Mutations in an antibody Fv directed against a bacteriocin

The target was a bacteriocin from Cyanophyceae (residues written without a prefix): MDKQKLLSSARSFGAEARANQRSSFMTKDDREDLIHTAGVAKWGDLPEELRDGLQAAWNEGFEAESKTYFS

The starting Fv, numbered sequentially along its heavy (H:) and light (L:) chains, was: VH: EVQLVESGPALVKPTQTLTLTCSFSGFSLSTPGVSVSWIRQPPGKALEWLALIRYSEDYQYITYSSSLKTRLTISKDTSKSQVVLTMTNMDPVDTATYYCARLSLFPGTSYYGFDLWGRGTLVTVSS VL: QPVLTQPPSASGTPGQRVTISCSGSSSDIGIVRASWYQQVPGTAPKLLIYGSSKRPSGVPDRFSGSKSATSASLAISGLQSEDEADYYCAAPDLSRPLAWVFGGGTKLTVL

Computed backbone of the complex, before any changes:
């Protein structure tokens, strides 16, 4: 289990949701892809601390996204 | 009909700036989850992603290949269904077929794919 | 720059099942969200698979995709002569939204 890859993936998924102006909630597809990256069968198989960290990383990516370009 | 068509010069001299236009029809960049990207392919070589532009209801989003960022500018002509790519300081290694392609979010999912491609336009950089 | 690695070539006989792998060089590659493209020489690429395993409308179900934590795979069952083409994987660059990386491509020969 590569914890840093999981956190990076979650952050990227959140930023991408913001870029598309989707809901501020982690999607079923985002969770499904994170469990595959982790090598576990279901979301509940992840340690609670890691699940909370992934949700926090997702939220960080969503909030950090900046997309306005003017010149 | 839903399509993209690339246009621009077939021949460019080294150091010149390349300007390519992607004209699209049958869809709108204002459609949620829809973006336009430029992707190139040198003869006999792999596809290389260059840039993407997406409009959202609140703002414009643009991103570039990190290795080519200083040479690329992508923009939308707001009065037309067109996306424009400029690439500065062209070199013979930039000889390639240049494609514009639509990147679409598939409804009900968080997944994207380049689901519509132009035919491509060959740009040769030669002195 | 992140790299997606594919075998440069693959081959099979008609009716056989062939797989093509795709692996990312670093944690900056969203391999679990890979997409796959078929390119017949002289033509533009065509989307076969998105979200690692989903088929857009019009793509035959003999094309399938799968993933692991570090790789994606395209499988073609019931191989046909018209499947002879170049195949590219692509995946999101996790460093920023909607940025993508393409693999080096695999030339599939139907023997």
């Amino acid at each position: 289990m590569d914890k840093q890859k999981l956190l990076s993936s979650a952050r990227s998924f959140g930023a991408e949701a913001r870029a598309n102006q989707r809901s501020s909630f982690m999607t079923k597809d985002d969770r499904e892809d994170l469990i595959h990256t982790a090598g576990v069968a279901k979301w509940g198989d992840l340690p609670e601390e890691l699940r909370d960290g992934l949700q926090a990383a997702w939220n960080e990516g969503f909030e950090a996204e900046s997309k306005t370009y003017f010149s | 009909e839903v399509q993209l068509v690339e246009s621009g010069p077939a021949l460019v001299k080294p150091t010149q700036t390349l300007t390519l236009t992607c004209s699209f029809s049958g869809f709108s960049l204002s459609t949620p989850g829809v973006s336009v990207s430029w992707i190139r392919q040198p003869p006999g070589k792999a596809l290389e992603w260059l840039a993407l532009i997406r409009y959202s209801e609140d703002y414009q989003y643009i991103t570039y290949s990190s290795s080519l960022k200083t040479r690329l500018t992508i923009s939308k002509d707001t009065s037309k269904s067109q996306v424009v790519l400029t690439m500065t300081n062209m070199d013979p290694v930039d000889t390639a077929t240049y494609y514009c392609a639509r990147l679409s979010l598939f409804p009900g999912t968080s997944y994207y794919g380049f689901d519509l491609w132009g035919r491509g336009t060959l740009v040769t950089v030669s002195s | 720059q992140p790299v997606l690695t594919q075998p440069p070539s693959a081959s099979g006989t008609p009716g056989q099942r062939v797989t093509i792998s795709c692996s990312g060089s670093s944690s900056d590659i969203g391999i679990v969200r890979a997409s796959w493209y078929q390119q017949v020489p002289g033509t533009a690429p065509k989307l076969l698979i998105y979200g690692s395993s989903k088929r857009p409308s019009g793509v035959p179900d003999r094309f399938s995709g799968s993933k692991s934590a570090t790789s994606a795979s395209l499988a073609i069952s019931g191989l046909q002569s018209e499947d002879e083409a170049d195949y590219y994987c692509a995946a999101p660059d996790l460093s920023r939204p909607l940025a993508w990386v393409f693999g080096g491509g695999t030339k599939l020969t139907v023997l």

All structures were modelled, and all binding outcomes were predicted from them rather than measured.

The first candidate, H:Y59F in CDR-H2, left predicted binding about where it was. The tyrosine had rested against Q21, and phenylalanine kept that contact while also reaching Y69. The hydroxyl therefore seemed dispensable, and the starting design remained the incumbent, the best design so far.

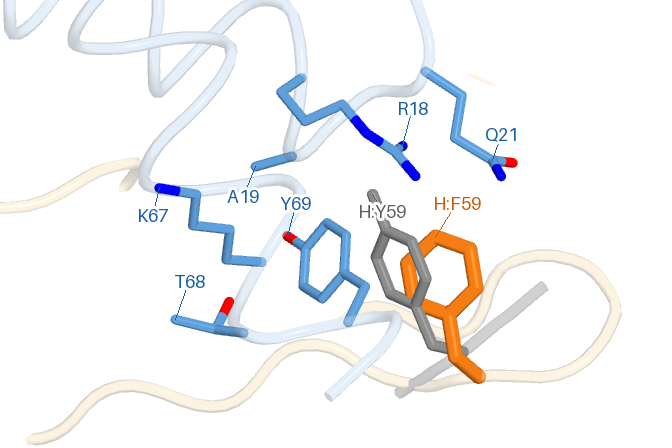
H:Y59F near target Q21 and Y69, with the old side chain in gray, the new one in orange and target residues in blue. Only one of the repeated predictions is pictured each time, with dashes for its possible hydrogen bonds; the discussion ignores those that don't recur across predictions.

Following H:R54G and H:Y59N in CDR-H2 and H:T109H in CDR-H3, the Fv was predicted to bind about as strongly as before. The arginine's hydrogen bond to the A19 backbone disappeared, as did the tyrosine's contact with Q21. In exchange, H:H109 hydrogen-bonded to D29 and the H:G33 backbone to N20, while H:Y55 met Q21 and H:Y61 met A19. Gains and losses may have cancelled, and the set was not kept.

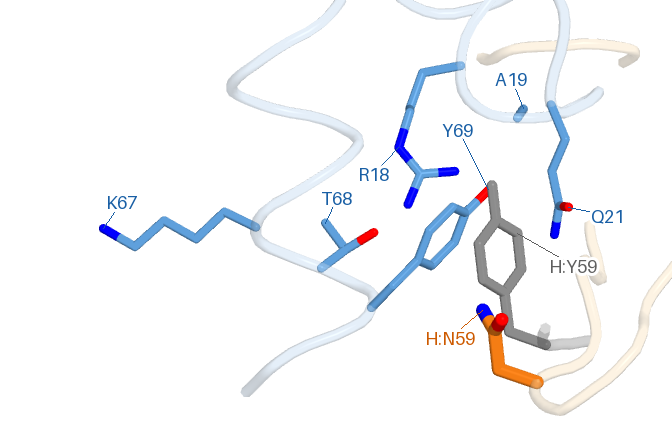
H:Y59N with target A19, Q21 and Y69.

For H:L105D in CDR-H3, the prediction was essentially no change in binding. Leucine had only grazed R22, and aspartate stayed at the margin of N20 and R22, forming no salt bridge despite its complementary charge. H:Y61 gained contact with E65 while H:Y59 lost Q21. The incumbent stood.

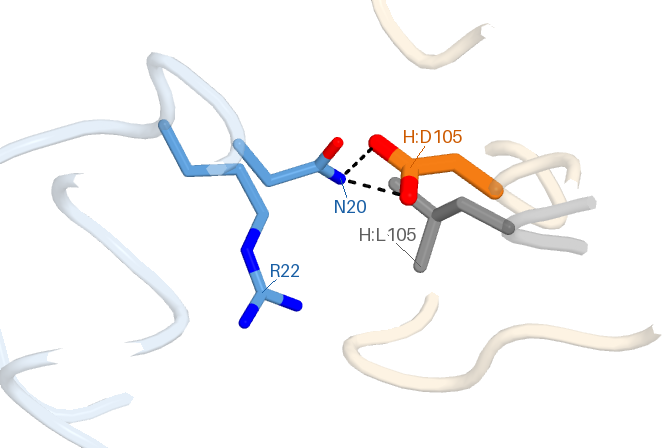
H:L105D with target N20 and R22.

The next candidate carried H:Y61R in CDR-H2, and the computed outcome was a large decline in binding. The tyrosine had made only glancing contact with E65 and Y69, too little to explain the loss. Arginine might in principle have paired with E65, but the complex could not be modelled reliably, and the mutation was dropped.

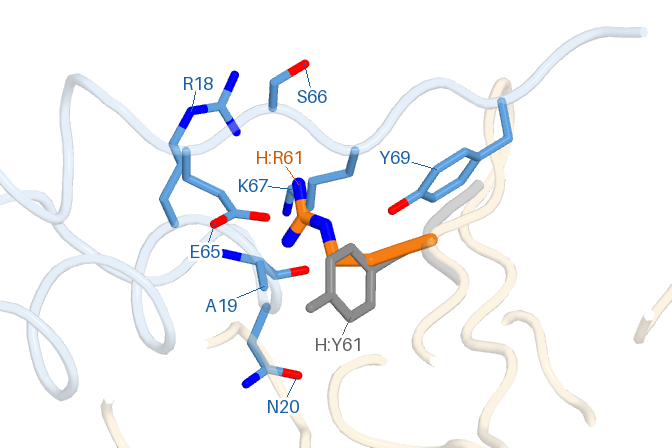
H:Y61R laid onto the incumbent's pose, near target E65 and Y69.

Placing L:V32F in CDR-L1 shifted predicted binding unfavorably. Valine had sat against D33, whereas the mutant had no dependable placement on the target. The site may have lacked room for an aromatic ring, and valine was retained.

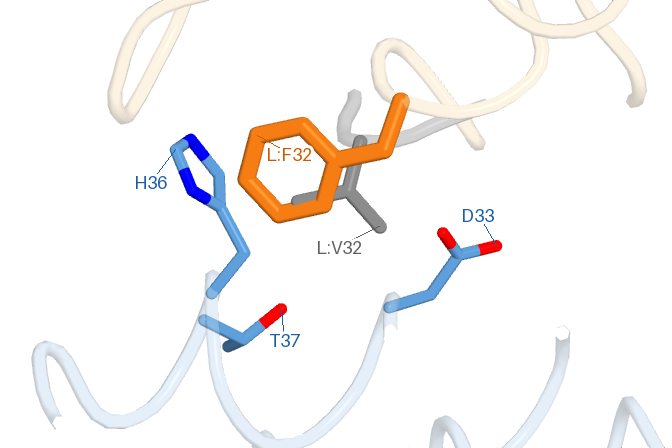
L:V32F with target D33, H36 and T37.

After H:Y112N in CDR-H3, the Fv was expected to bind more strongly. Tyrosine had lain against E16 and N20 and hydrogen-bonded to the latter, while asparagine only brushed them. H:S56 and H:Y59 also lost their contacts with Q21. However, H:L105 now packed against N20 and R22, and L:L98 against A19, suggesting that the smaller residue let nearby side chains settle closer. This candidate became the incumbent.

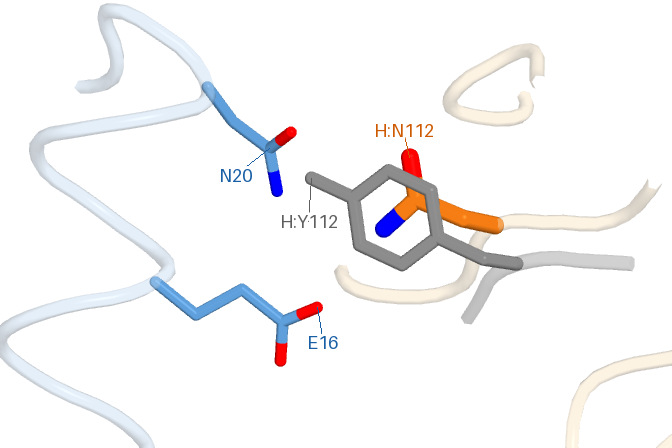
H:Y112N with target E16 and N20.

The prediction for L:R33T in CDR-L1 was much worse binding. Although close to the like-charged R22, the arginine had leaned on F13 and formed salt bridges with E16, D30 and D33. The mutant gave no reliable model, but a short, neutral threonine presumably could not serve this acidic cluster. Arginine stayed.

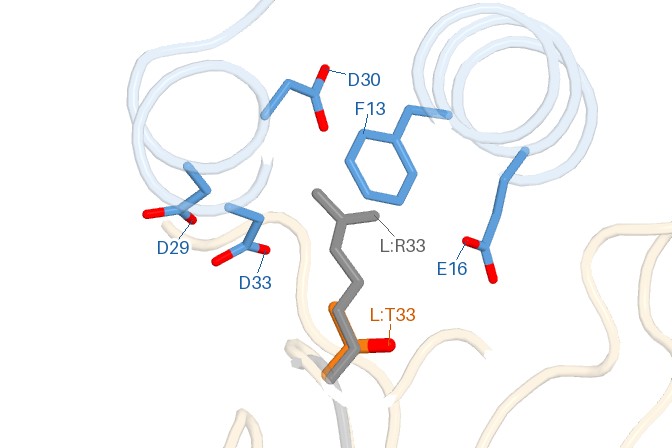
L:R33T laid onto the incumbent's pose, with target F13, E16, D30 and D33.

Another CDR-H3 mutation, H:Y111F, produced a decline in computed binding. The ring still lay against D29, but both the packing and the hydrogen bond with D33 were gone. Because only the hydroxyl had been removed, its bond to the carboxylate probably mattered. The mutation was discarded.

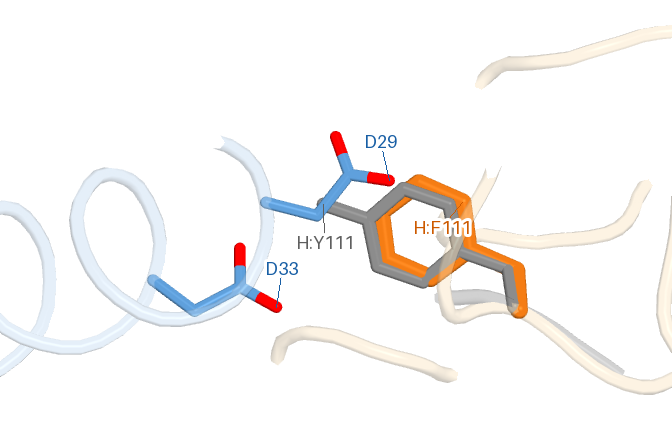
H:Y111F with target D29 and D33.

Introduced at the adjacent position, H:S110G moved predicted binding in an unfavorable direction and was not kept. The backbone hydrogen bond to D29 survived, and L:L94 gained contact with F13, but serine's packing against D29 and hydrogen bonds to R22 and T27 were lost. Reduced packing or glycine's greater flexibility could have been responsible.

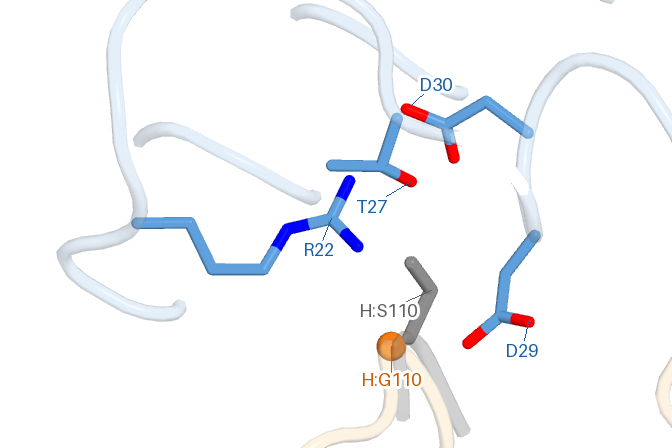
H:S110G with target R22, T27 and D29.

Following H:Y111L, modelled binding was weaker than the incumbent's. Leucine scarcely reached D29 and made none of tyrosine's contacts with D33. Hydrophobic bulk alone appeared a poor match for these aspartates, and the candidate was set aside.

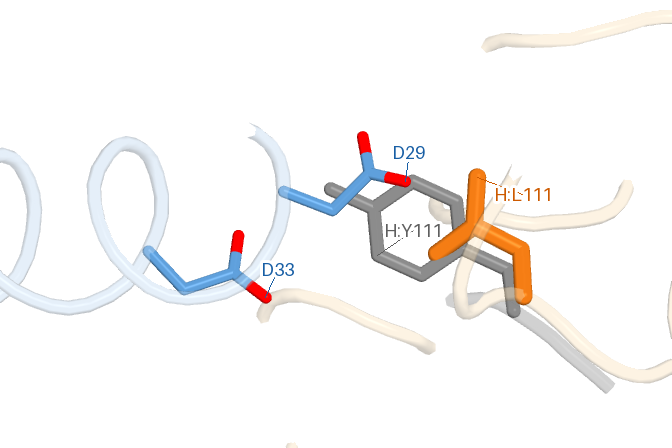
H:Y111L with target D29 and D33.

For H:Y111S, the expected result was worse binding. Serine held no lasting contact with the target, and new hydrogen bonds from H:S56 to Q21 and H:S110 to D30 did not compensate. Tyrosine was retained, and its advantage seemed to be a ring that both covered D29 and carried a hydroxyl out to D33.

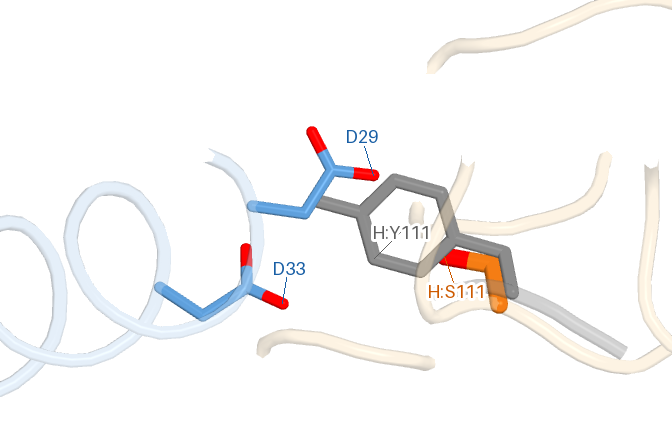
H:Y111S with target D29 and D33.

The next candidate combined H:S56Y and H:Y61H in CDR-H2 with H:T109S in CDR-H3, and the predicted outcome was a large improvement in binding. Where serine had hardly reached Q21, H:Y56 packed against both Q21 and Y69. H:H61 kept a ring against Y69, and H:S109 remained peripheral to R22 and D29. Nearby, H:P32 met Q21, H:G33 formed a backbone-to-backbone hydrogen bond with N20, and H:R54 traded its bond to N20 for a salt bridge with E65, while H:Y59 left Y69. The added aromatic surface plausibly helped, but no mutation was tested alone. All three entered the incumbent.

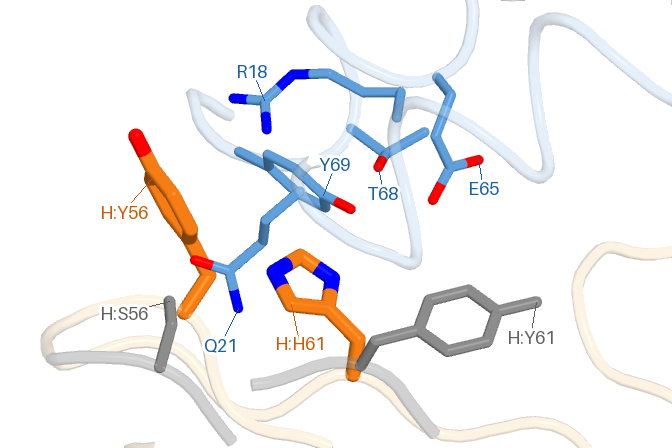
H:S56Y and H:Y61H with target Q21, E65 and Y69.

In this background, H:P32I in CDR-H1 shifted computed binding unfavorably. Isoleucine contacted Q21 as proline had, but the H:G33 bond to N20 and the H:R54 bridge to E65 were lost. H:H61 exchanged its packing for hydrogen bonds to E65 and Y69, and H:Y59 returned to Y69. The larger, branched residue may have displaced its neighbors, and proline was kept.

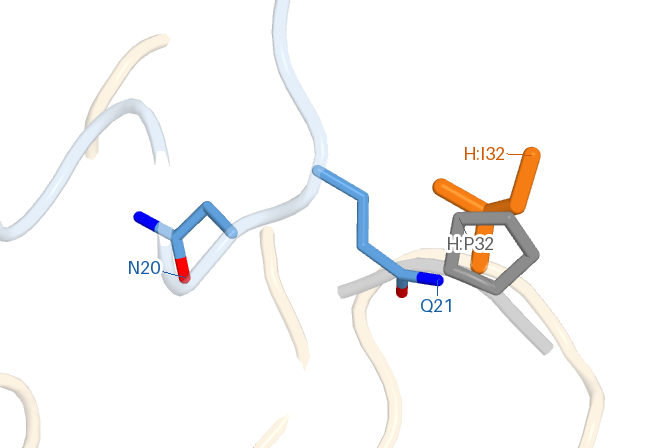
H:P32I with target N20 and Q21.

With L:L98F in CDR-L3, the Fv was predicted to bind more weakly. Phenylalanine added N20 to leucine's contacts with E16 and A19, and H:Y59 reached Y69 and F70, yet the backbone bond between H:G33 and N20 was again lost. Crowding around N20 may have outweighed the extra packing. The incumbent was unchanged.

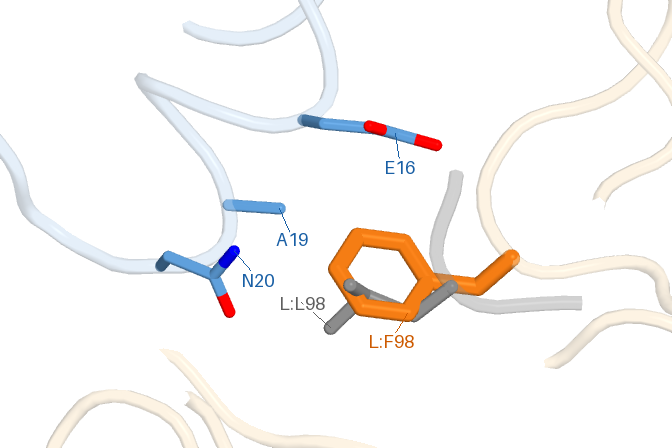
L:L98F with target E16, A19 and N20.

The prediction for H:S110P was better binding. Proline gave up serine's hydrogen bonds to R22, T27 and D29 but still packed against D29, and H:R54 gained packing with Y69. Taken with the glycine result, this suggested that packing and a restrained backbone mattered more here than hydrogen bonding. The mutation was carried forward.

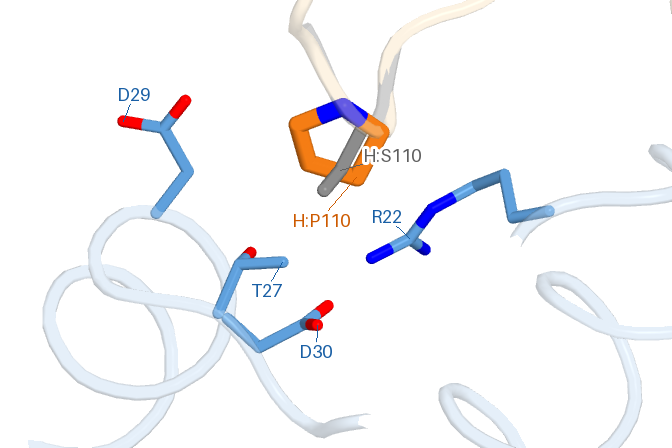
H:S110P with target R22, T27 and D29.

H:L105F and H:S109N in CDR-H3 were then combined with L:L94I in CDR-L3, and modelled binding declined steeply. H:F105 kept N20 but lost R22, and H:N109 only skimmed D29. L:I94 lay against S8, S9 and S12, without leucine's F13 contact or backbone hydrogen bond to S12. H:R54 exchanged its A19 packing, E65 salt bridge and Y69 hydrogen bond for bonds to N20 and the A19 backbone, while H:Y59 bonded to E65. The loss could not be assigned to one mutation, and none was kept.

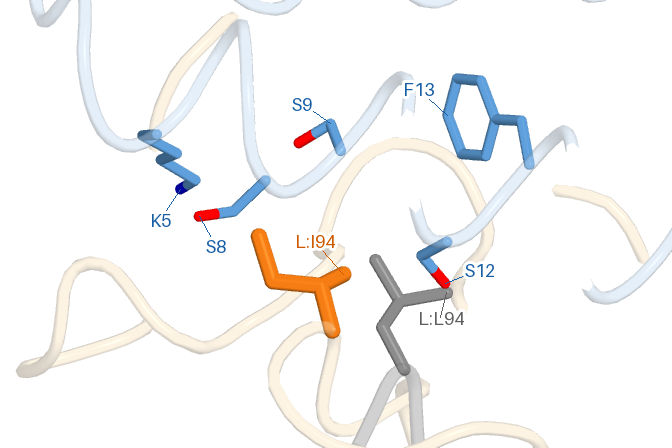
L:L94I with target S8, S9, S12 and F13.

H:P32A, placed in the incumbent, left predicted binding roughly where it was and was not adopted. Alanine preserved the contact with Q21, implying that the trouble with isoleucine had come from its size or shape rather than from removal of the proline ring.

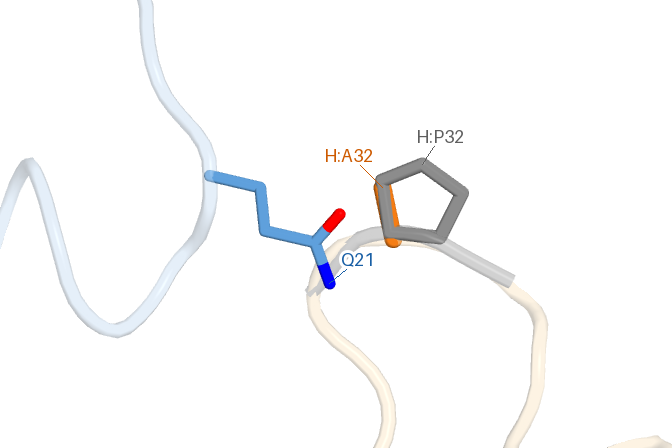
H:P32A with target Q21.

Following H:Y111W, L:R33L and the CDR-L3 mutation L:P97D, the Fv was expected to bind far more weakly. No trustworthy complex emerged, but the candidate lacked both the hydroxyl that had bonded to D33 and the charge that had paired with E16, D30 and D33. It also put an acid where proline had bordered E16 and E65. Any of these could have contributed, and the incumbent stood.

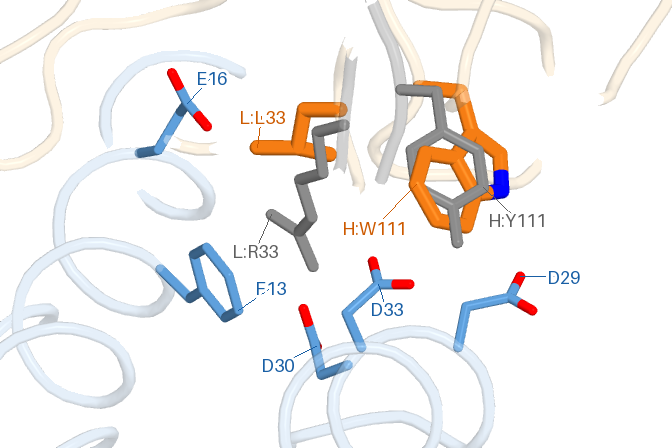
L:R33L and H:Y111W laid onto the incumbent's pose, with target F13, E16, D29, D30 and D33.

The best design carried H:S56Y, H:Y61H, H:T109S, H:S110P and H:Y112N. Its interface was modelled with confidence, and its predicted binding was far better than that of the starting Fv.

Its sequence was: VH: EVQLVESGPALVKPTQTLTLTCSFSGFSLSTPGVSVSWIRQPPGKALEWLALIRYYEDYQHITYSSSLKTRLTISKDTSKSQVVLTMTNMDPVDTATYYCARLSLFPGSPYNGFDLWGRGTLVTVSS VL: QPVLTQPPSASGTPGQRVTISCSGSSSDIGIVRASWYQQVPGTAPKLLIYGSSKRPSGVPDRFSGSKSATSASLAISGLQSEDEADYYCAAPDLSRPLAWVFGGGTKLTVL

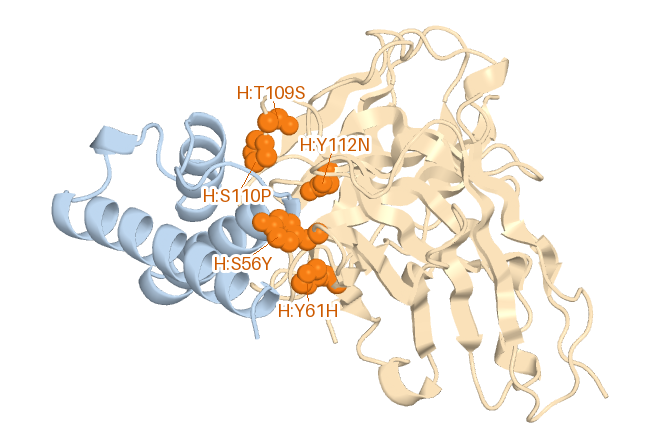
The final complex, with the target in pale blue, the binder in pale orange and side chains that differ from the start as orange spheres.

Overall, the predictions favored meeting the target's acidic surface (E16, D29, D30 and D33) with the long, positive L:R33 and the ring and hydroxyl of H:Y111, alongside a salt bridge from the untested framework residue L:K67 to D33. In CDR-H3 they preferred a rigid proline at H:110 and the smaller asparagine over tyrosine at H:112. Around Q21, E65 and Y69, the favored arrangement combined rings at H:56 and H:61, a compact residue at H:32 and a salt bridge from H:R54, while leucines at H:105, L:94 and L:98 supplied packing elsewhere. The predictions argued against replacing L:R33 or H:Y111, against glycine at H:110 or arginine at H:61, and against added bulk at L:32, L:98 or H:32, even where it brought new contacts.